# Edits to a nanobody against UPF0237 protein UC3_00833

The target is UC3_00833, a small bacterial protein of the UPF0237 family. Its site consists mostly of beta strands carrying both hydrophobic and polar side chains, together with a short loop and the C-terminal helix and tail.

Target sequence: MRGILTVVGKDKVGIIAGVSQELAALNLNILDVSQTIMDNYFTMMMVLSLEKSTVSFEEIREKLNVLGQSLGVTIHIQNEEIFNTMHKL

The binder is a 123-residue nanobody with this starting sequence: QLQLQESGPGLVKPSETLSLTCTVSGGSVSGVVDIDSWIRQPPGKGLEWIGHIIGGVMTLYNPSLENRVTISVDTSKNQFSLKLSSVTAADTAVYYCARLQIDPDEGTDEEYRGQGTLVTVSS

Predicted starting complex, target first:
């Protein structure tokens, strides 16, 4: 099972380090990374392996959301199954 | 409210290139970052993401597809597109486009998805 992580926010020291530490703590392996600065915003996406996680996807999502708040960025994670419940707002 | 609509041929021959376009309508919000995606669901199987393009410039593709996939944006038409080359019957699926909008100043996001279009790969 794979997750797609998106990080967007004002560029500052420590974003990648903080995200990587949390992923390691959740036992989430990084399979691929793309990162750029877009109109003065730090923008990063990762493909993650979720198969060795010991917690639910909802707990992963909540922990990454809390991390985003502490780092001053927006962190969004999607998995393939969550697309089944995605709907237009 | 944004609305997304997939368009393109419903039938593609093996070895050819599958080509789809997502048209985005319903207004525009400045100061957001758009992450545009393609996802597919083969018959009787789960969803598989194909790739993302962020702001029309940075792509990330599913590694199982990356040698055959191109996602691009036409900002003048408010459209983004998928090309998947060298298709086989295994590429038969319902294809969805999606947009995630992130407002980095408010720390909020919104997700939008098209209704999907079936593409059949058959001779």
């Amino acid at each position: 099972m794979r997750g797609i992580l998106t990080v967007v926010g004002k560029d500052k020291v420590g974003i990648i380090a903080g995200v990587s530490q949390e992923l390691a703590a959740l036992n989430l392996n990084i399979l691929d990374v793309s990162q750029t600065i877009m109109d003065n915003y730090f923008t990063m996406m990762m493909v993650l392996s979720l198969e060795k996680s010991t917690v639910s996807f909802e707990e992963i999502r909540e922990k990454l959301n809390v991390l985003g708040q502490s780092l001053g960025v927006t962190i969004h994670i999607q998995n393939e199954e969550i697309f089944n419940t995605m709907h237009k707002l | 409210q944004l609305q997304l609509q997939e368009s393109g041929p419903g039938l593609v021959k093996p070895s050819e290139t599958l080509s789809l376009t997502c048209t985005v309508s319903g207004g525009s919000v400045s100061g957001v970052v758009d992450i545009d995606s393609w996802i597919r669901q083969p018959p009787g199987k789960g969803l598989e993401w194909i790739g993302h393009i962020i702001g029309g410039v940075m792509t990330l593709y599913n590694p199982s597809l990356e040698n055959r996939v191109t996602i691009s944006v036409d900002t003048s038409k408010n459209q983004f597109s998928l090309k998947l080359s060298s298709v086989t019957a295994a590429d038969t699926a319902v294809y969805y486009c999606a947009r995630l909008q992130i407002d980095p100043d408010e720390g909020t996001d919104e997700e939008y998805r098209g209704q999907g279009t079936l593409v059949t790969v058959s001779s």

Numbering runs sequentially along each chain and follows no antibody scheme. Every structure and effect described here is a computational prediction, not a measurement.

At the start, the binder's CDR2 lies over the target strands around T36 and M45, while CDR3 reaches target V8, Y41, T74 and H76. CDR1 and the framework also take part, the latter around target I4 and F83. Each mutant is made from, and compared with, the parent sequence, meaning the best design up to that point.

## G107L

Predicted affinity after G107L stays about level with that of the parent sequence. This CDR3 glycine only grazes target T74, whereas leucine reaches the target loop at G72 and V73. Binder H52 also gains a hydrogen bond to target Q78. The added contacts bring no clear benefit here, and the edit is not kept.

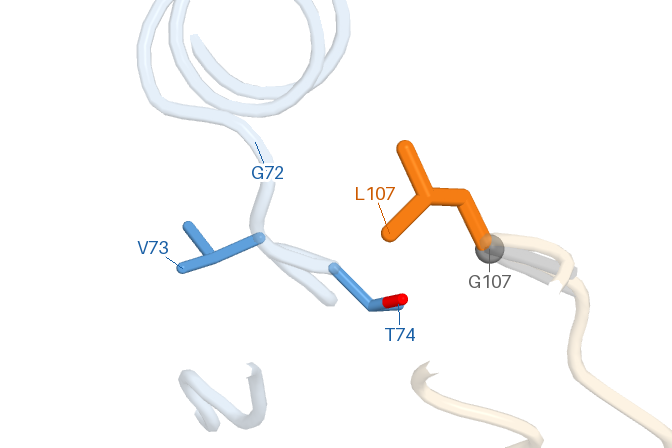
G107L, with the old residue in gray, the new side chain in orange and target G72, V73 and T74 in blue. Throughout, dashed lines are the polar contacts of just the one model drawn; the text counts only contacts that most of the models share.

## I54Q

With I54Q introduced, modelled affinity holds roughly steady. The CDR2 isoleucine rests against target M38, T43 and M45, and glutamine keeps the first two. Binder M58 picks up target M45, while binder V33 and L100 gain packing elsewhere, which may offset the loss of a hydrophobic side chain. The parent sequence stands.

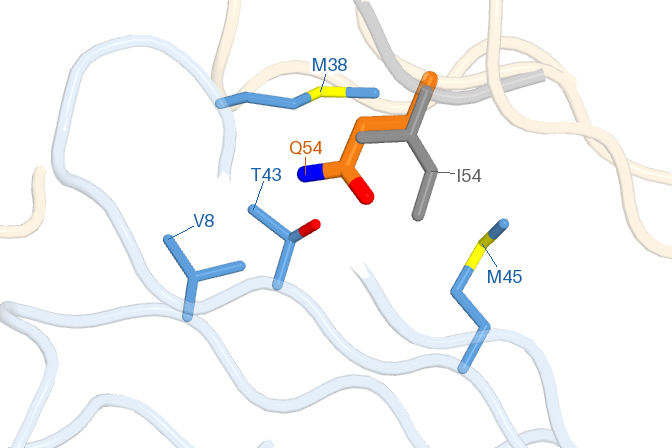
I54Q among target V8, M38, T43 and M45.

## H52M

In the modelled complex, the H52M mutant binds about as favorably as the parent sequence. Methionine covers target I4 and M45 just as the CDR2 histidine does, suggesting that this packing does not require a ring. Binder M58 gains contact with target M45, and binder E111 stops packing against target H76. Histidine stays.

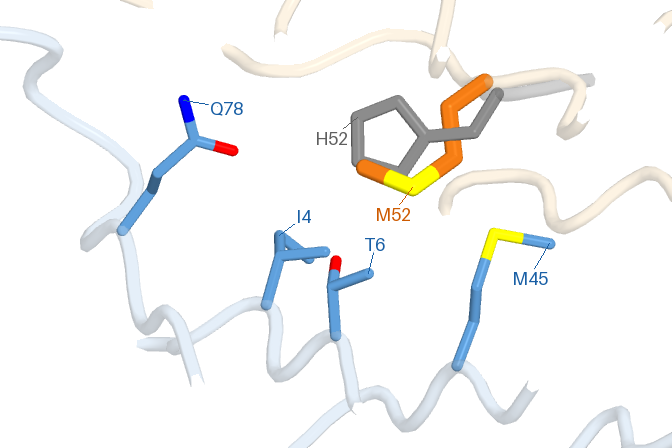
H52M with target I4, T6, M45 and Q78.

## G107F

The interaction made by the G107F mutant is predicted to keep about the strength of the parent sequence. Phenylalanine replaces glycine's faint contact with target T74 by lying against target G72 and V73. As with leucine, covering this loop seems insufficient by itself, and the edit is set aside.

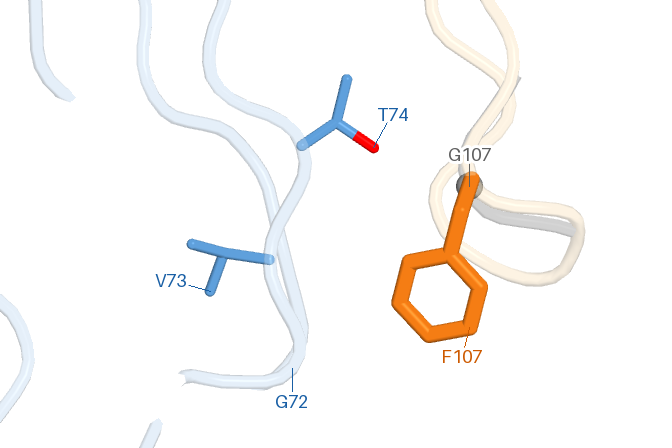
G107F beside target G72, V73 and T74.

## D105E

Computed against the parent sequence, D105E is essentially flat for binding. The CDR3 aspartate is at the limit of its reach to target K10 and Y41. Glutamate, one methylene longer, hydrogen-bonds to Y41 but forms no salt bridge with K10. That bond may do little more than replace one to water. The parent sequence is unchanged.

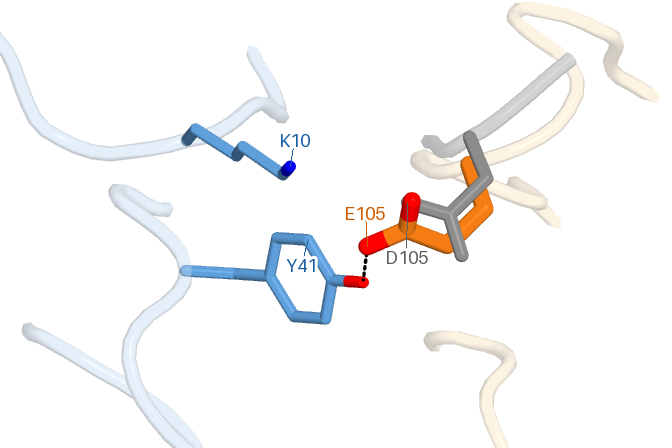
D105E near target K10 and Y41.

## P104L

Following P104L, predicted affinity decreases relative to the parent sequence. The CDR3 proline sits against target V8 and Y41, but the mutant cannot be placed reliably on the target, so its contacts are unknown. Proline restricts the backbone and may hold the loop in a useful shape. It is retained.

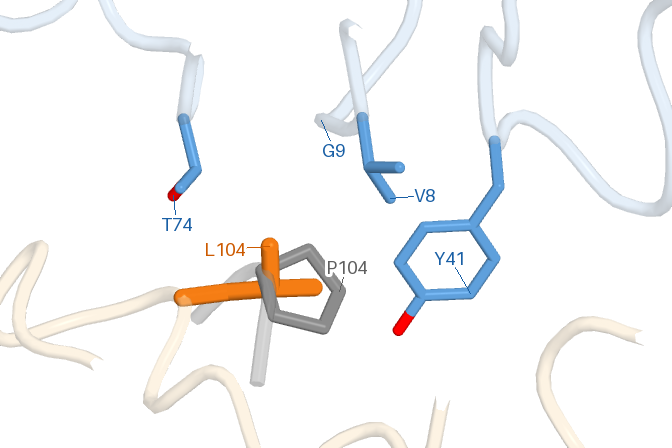
P104L with target V8, G9, Y41 and T74.

## G107N

With G107N in place, expected affinity is little changed. Asparagine turns glycine's marginal contact with target T74 into a hydrogen bond. Polar groups must shed water to pair up, which could cancel the gain. The edit is not carried forward.

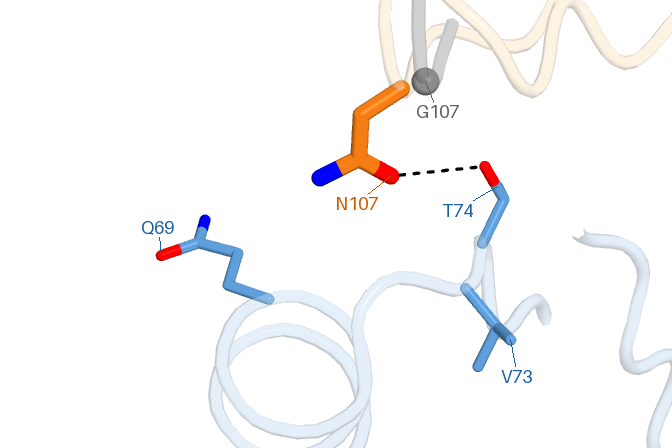
G107N beside target Q69, V73 and T74.

## M58N and I102S

The mutant carrying M58N and I102S is modelled to bind about as well as the parent sequence. In CDR2, methionine lies across target S34, Q35, T36 and T43. Asparagine instead hydrogen-bonds to S34 and T43 and packs against target S34, T36 and M45.

In CDR3, serine gives up most of isoleucine's contact with target V8 and T74. A gain may balance a loss, or both edits may matter little. Neither is kept.

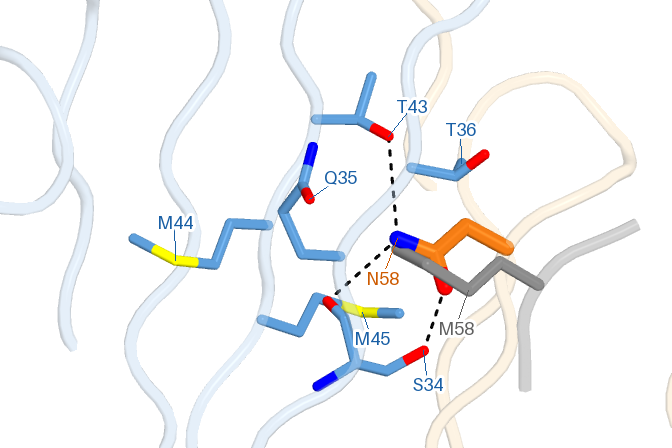
M58N with target S34, Q35, T36, T43, M44 and M45.

## I54L and G107L

With I54L and G107L together, the predicted interaction gains strength over the parent sequence. Binder L54 meets the same target residues as isoleucine, M38, T43 and M45, and binder L107 again reaches target G72 and V73. Elsewhere, binder W49 gains contact with target F83, binder M58 with target M44, and binder H52 hydrogen-bonds to target Q78.

Since G107L alone is neutral, leucine's different branching at 54 probably contributes, but whether it needs L107 is untested. Both edits enter the parent sequence.

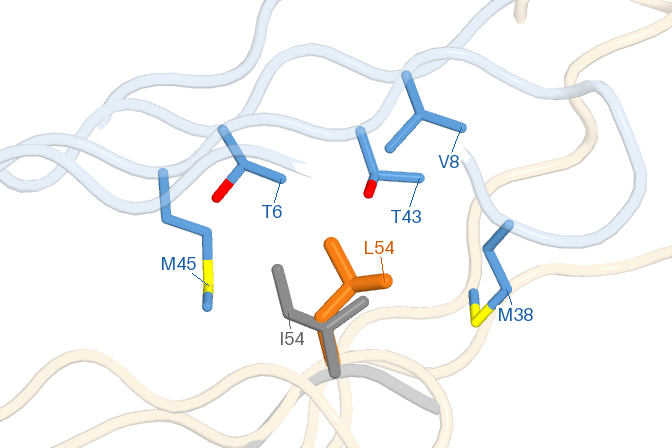
I54L among target T6, V8, M38, T43 and M45.

## M58L

The computed effect of M58L is positive for binding. Leucine keeps methionine's contacts with target S34, Q35, T36 and M45 and drops those with T43 and M44, so broader contact is not the explanation. Being less flexible, leucine may settle against these strands at a lower entropic cost while remaining hydrophobic. M58L joins the parent sequence.

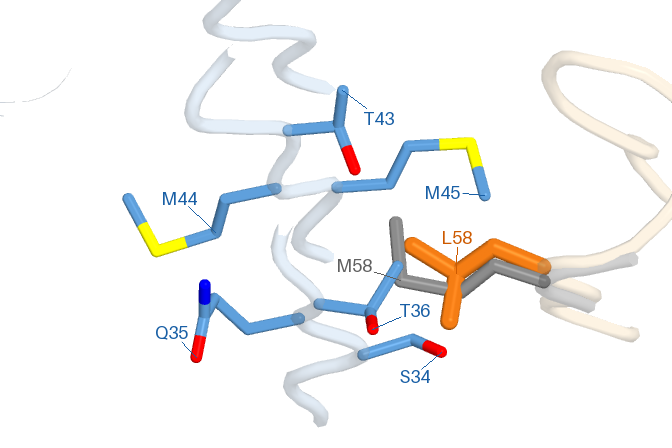
M58L with target S34, Q35, T36, T43, M44 and M45.

## D105E alongside L54, L58 and L107

Predicted affinity increases when D105E is made in the current parent sequence. Aspartate still scarcely reaches target K10 and Y41, but glutamate now forms a salt bridge with K10 as well as the hydrogen bond to Y41.

The charge pair is absent from the earlier, neutral D105E mutant and is the likely difference, although the contacts do not show why it forms only now. The edit is carried forward.

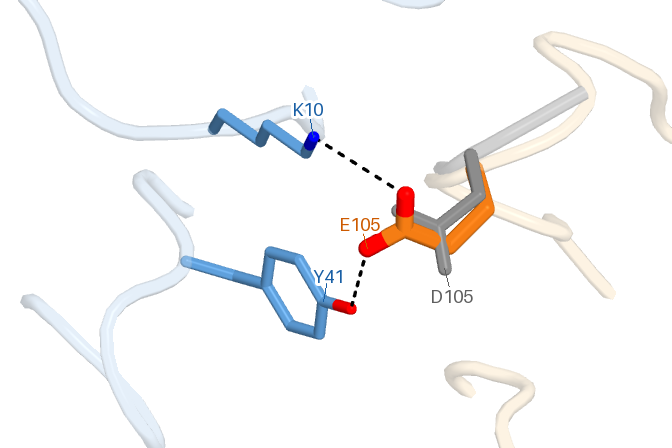
D105E beside target K10 and Y41.

## L100V

With L100V introduced, modelled affinity falls. Both side chains at this CDR3 position touch target H76, so the local contact does not explain the result. Some packing appears elsewhere, but binder W49, T59 and L60 lose their contacts with target F83, S34 and D32, respectively. The shorter, beta-branched valine may alter how the binder sits. Leucine stays.

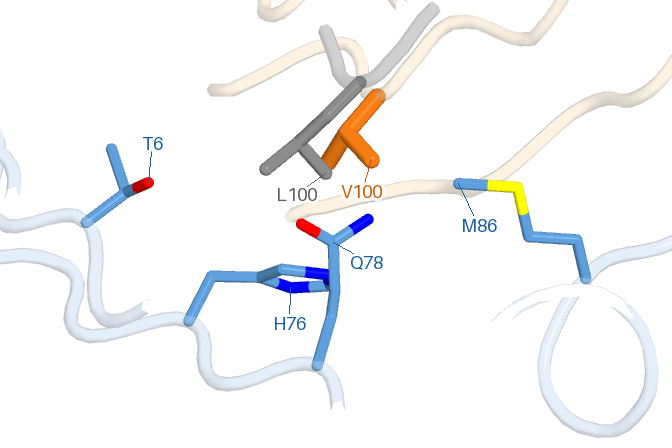
L100V with target T6, H76, Q78 and M86.

## T59H and L107T

In the predicted complex, the mutant with T59H and L107T binds less favorably than the parent sequence. Binder position 59, in CDR2, hydrogen-bonds to target S34 through its backbone, and histidine preserves that bond. Threonine at 107 leaves target G72 and V73 and only brushes T74. The lost packing is a plausible cause, but the edits are not separated, and both are dropped.

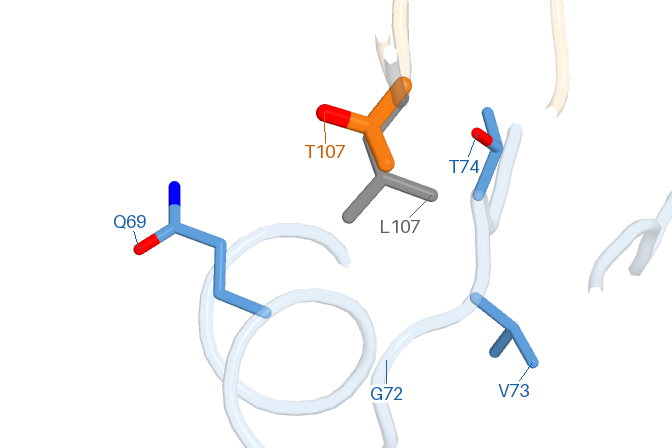
L107T near target Q69, G72, V73 and T74.

## E111Y

The E111Y mutant's interaction is predicted to lose a great deal of strength against the parent sequence. The CDR3 glutamate hydrogen-bonds to target H76 and lies against H76 and M86. Tyrosine loses these contacts and merely skims target Q78, F83, H87 and K88. The bond from binder H52 to target Q78 also disappears. A bulky ring apparently cannot stand in for the carboxylate beside the target histidine, and glutamate is retained.

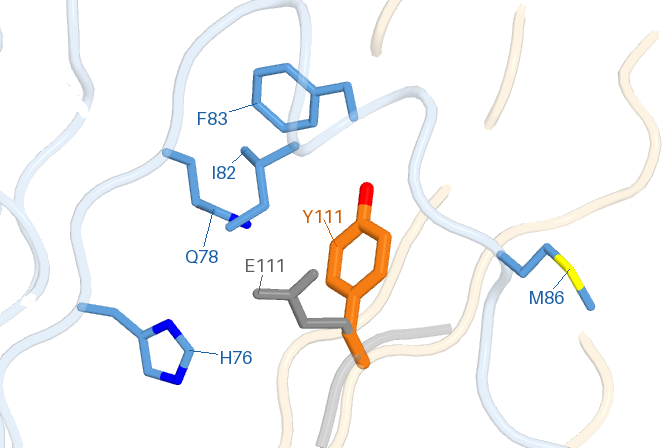
E111Y among target H76, Q78, I82, F83 and M86.

## G55M and T108Q

Computed against the parent sequence, the pairing of G55M and T108Q is negative for binding. Methionine in CDR2 packs against target M38, which glycine hardly reaches, while either residue at CDR3 position 108 only grazes target T74. These contacts do not account for the decline. The loop may need glycine's backbone freedom, but either edit could be responsible, and neither is kept.

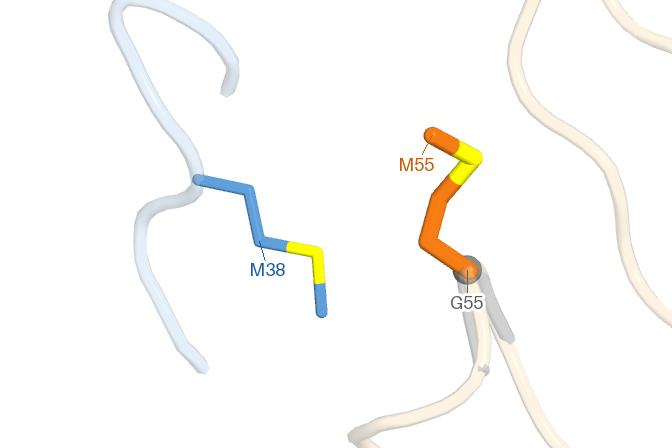
G55M next to target M38.

## L54W

Following L54W, predicted affinity decreases sharply from that of the parent sequence. Leucine fits against target M38, T43 and M45, whereas tryptophan leaves both methionines and meets target V8 and T43. The binder shifts, its W49 losing target V47 and F83 and its H52 losing target I4. Since the smaller glutamine is tolerated in the starting design, excess bulk is the likely problem. Leucine stays.

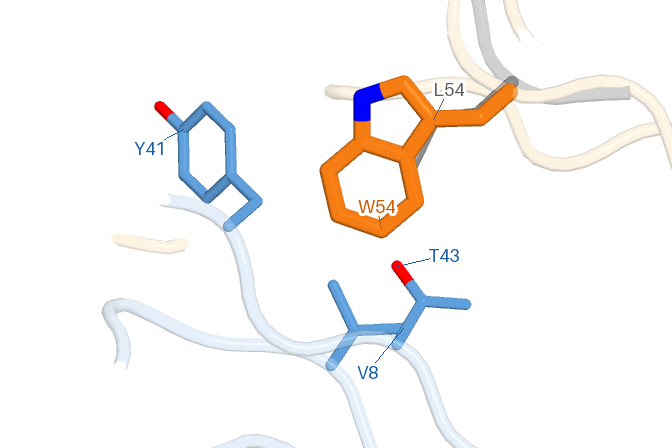
L54W with target V8, Y41 and T43, the old binder laid onto the new pose.

## L58T and P104F

With L58T and P104F introduced, expected affinity falls steeply. In the parent sequence, binder L58 covers target S34, Q35, T36 and M45, and binder P104 rests on target Y41. The mutant has no dependable placement from which to read new contacts. This echoes P104L, but the shorter, more polar threonine may also do harm. Both edits are discarded.

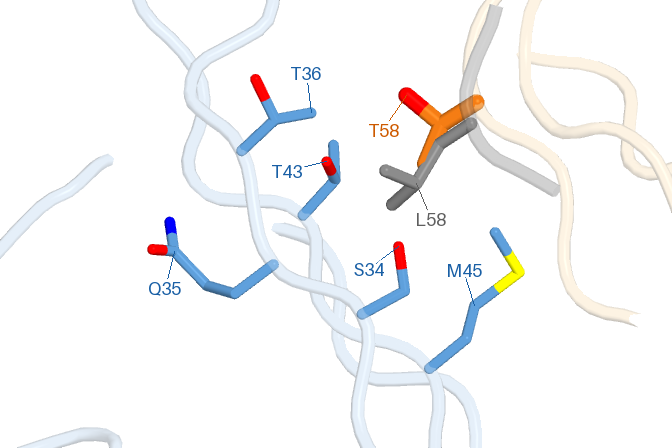
L58T with target S34, Q35, T36, T43 and M45.

## L58N

The L58N mutant is modelled to bind less favorably than the parent sequence. Asparagine hydrogen-bonds to target S34 and still touches T36 and M45, but loses leucine's packing against S34 and Q35. The bond seems not to repay the lost nonpolar contact. This fits the earlier neutral result, where asparagine comes with I102S and is compared with the less favored methionine. Leucine is retained.

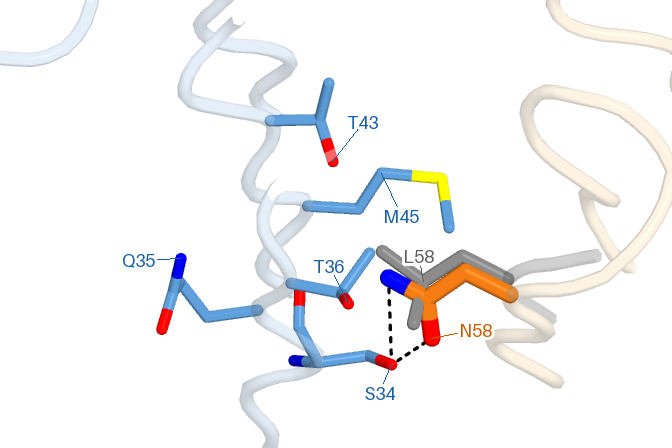
L58N beside target S34, Q35, T36, T43 and M45.

## L58S

The computed interaction of the L58S mutant is far weaker than that of the parent sequence. Serine also hydrogen-bonds to target S34 but keeps none of leucine's packing. Target Q78 now bonds to binder E111 in place of binder H52. The decline from leucine to asparagine to serine suggests that covering this patch matters more than bonding to it. The edit is not kept.

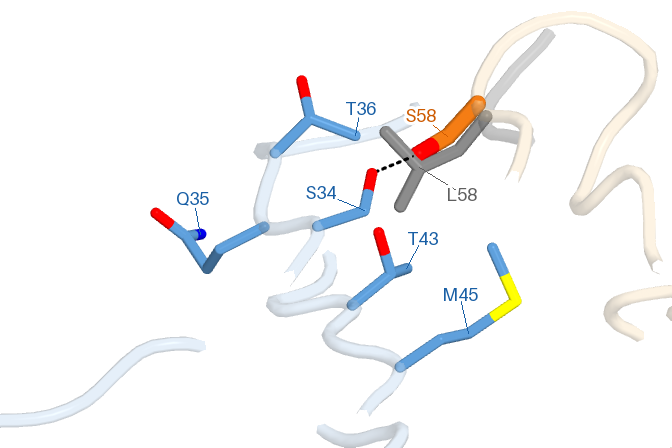
L58S near target S34, Q35, T36, T43 and M45.

## I54L, M58L, D105E and G107L together

The best design overall carries these four edits and is predicted to bind far better than the starting design. Confidence in its modelled interface is moderate, so individual contacts deserve some caution.

Final sequence: QLQLQESGPGLVKPSETLSLTCTVSGGSVSGVVDIDSWIRQPPGKGLEWIGHILGGVLTLYNPSLENRVTISVDTSKNQFSLKLSSVTAADTAVYYCARLQIDPEELTDEEYRGQGTLVTVSS

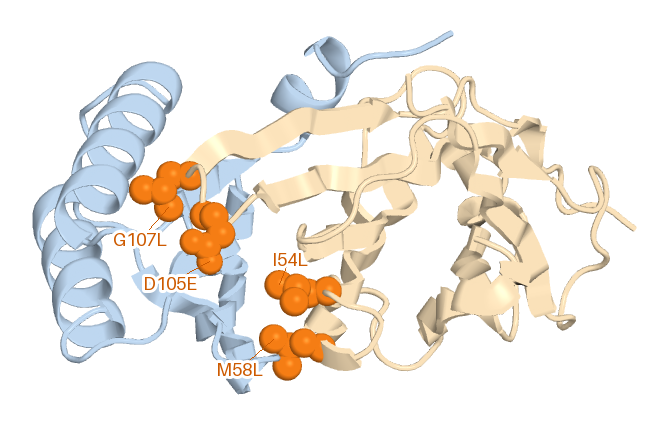
The whole final complex, with the target in pale blue, the binder in pale orange and the side chains that differ from the start as orange spheres.

## What this target wants from a binder

The predictions favor medium-sized hydrophobic side chains where CDR2 meets the strands: leucine at binder 54 against target M38, T43 and M45, and leucine at binder 58 across target S34 to T36 and M45. Binder 52 accepts methionine as well as histidine in the starting design. Framework contacts, including binder W49 on target I4, V47 and F83, extend the interface but are not tested by any edit.

In CDR3, the predictions favor binder L100 and E111 against target H76, binder P104 beside target Y41, and glutamate at binder 105 when it can reach target K10. Leucine at binder 107 covers target G72 and V73, although its support comes only from paired edits.

The changes to avoid, on these predictions, are tryptophan at binder 54, tyrosine at 111, small polar residues at 58, valine at 100 and replacement of the proline at 104 with a large hydrophobic residue. The pairs G55M with T108Q and T59H with L107T are also disfavored. An extra hydrogen bond alone brings no clear predicted gain, and it is a poor trade for leucine's packing at binder 58.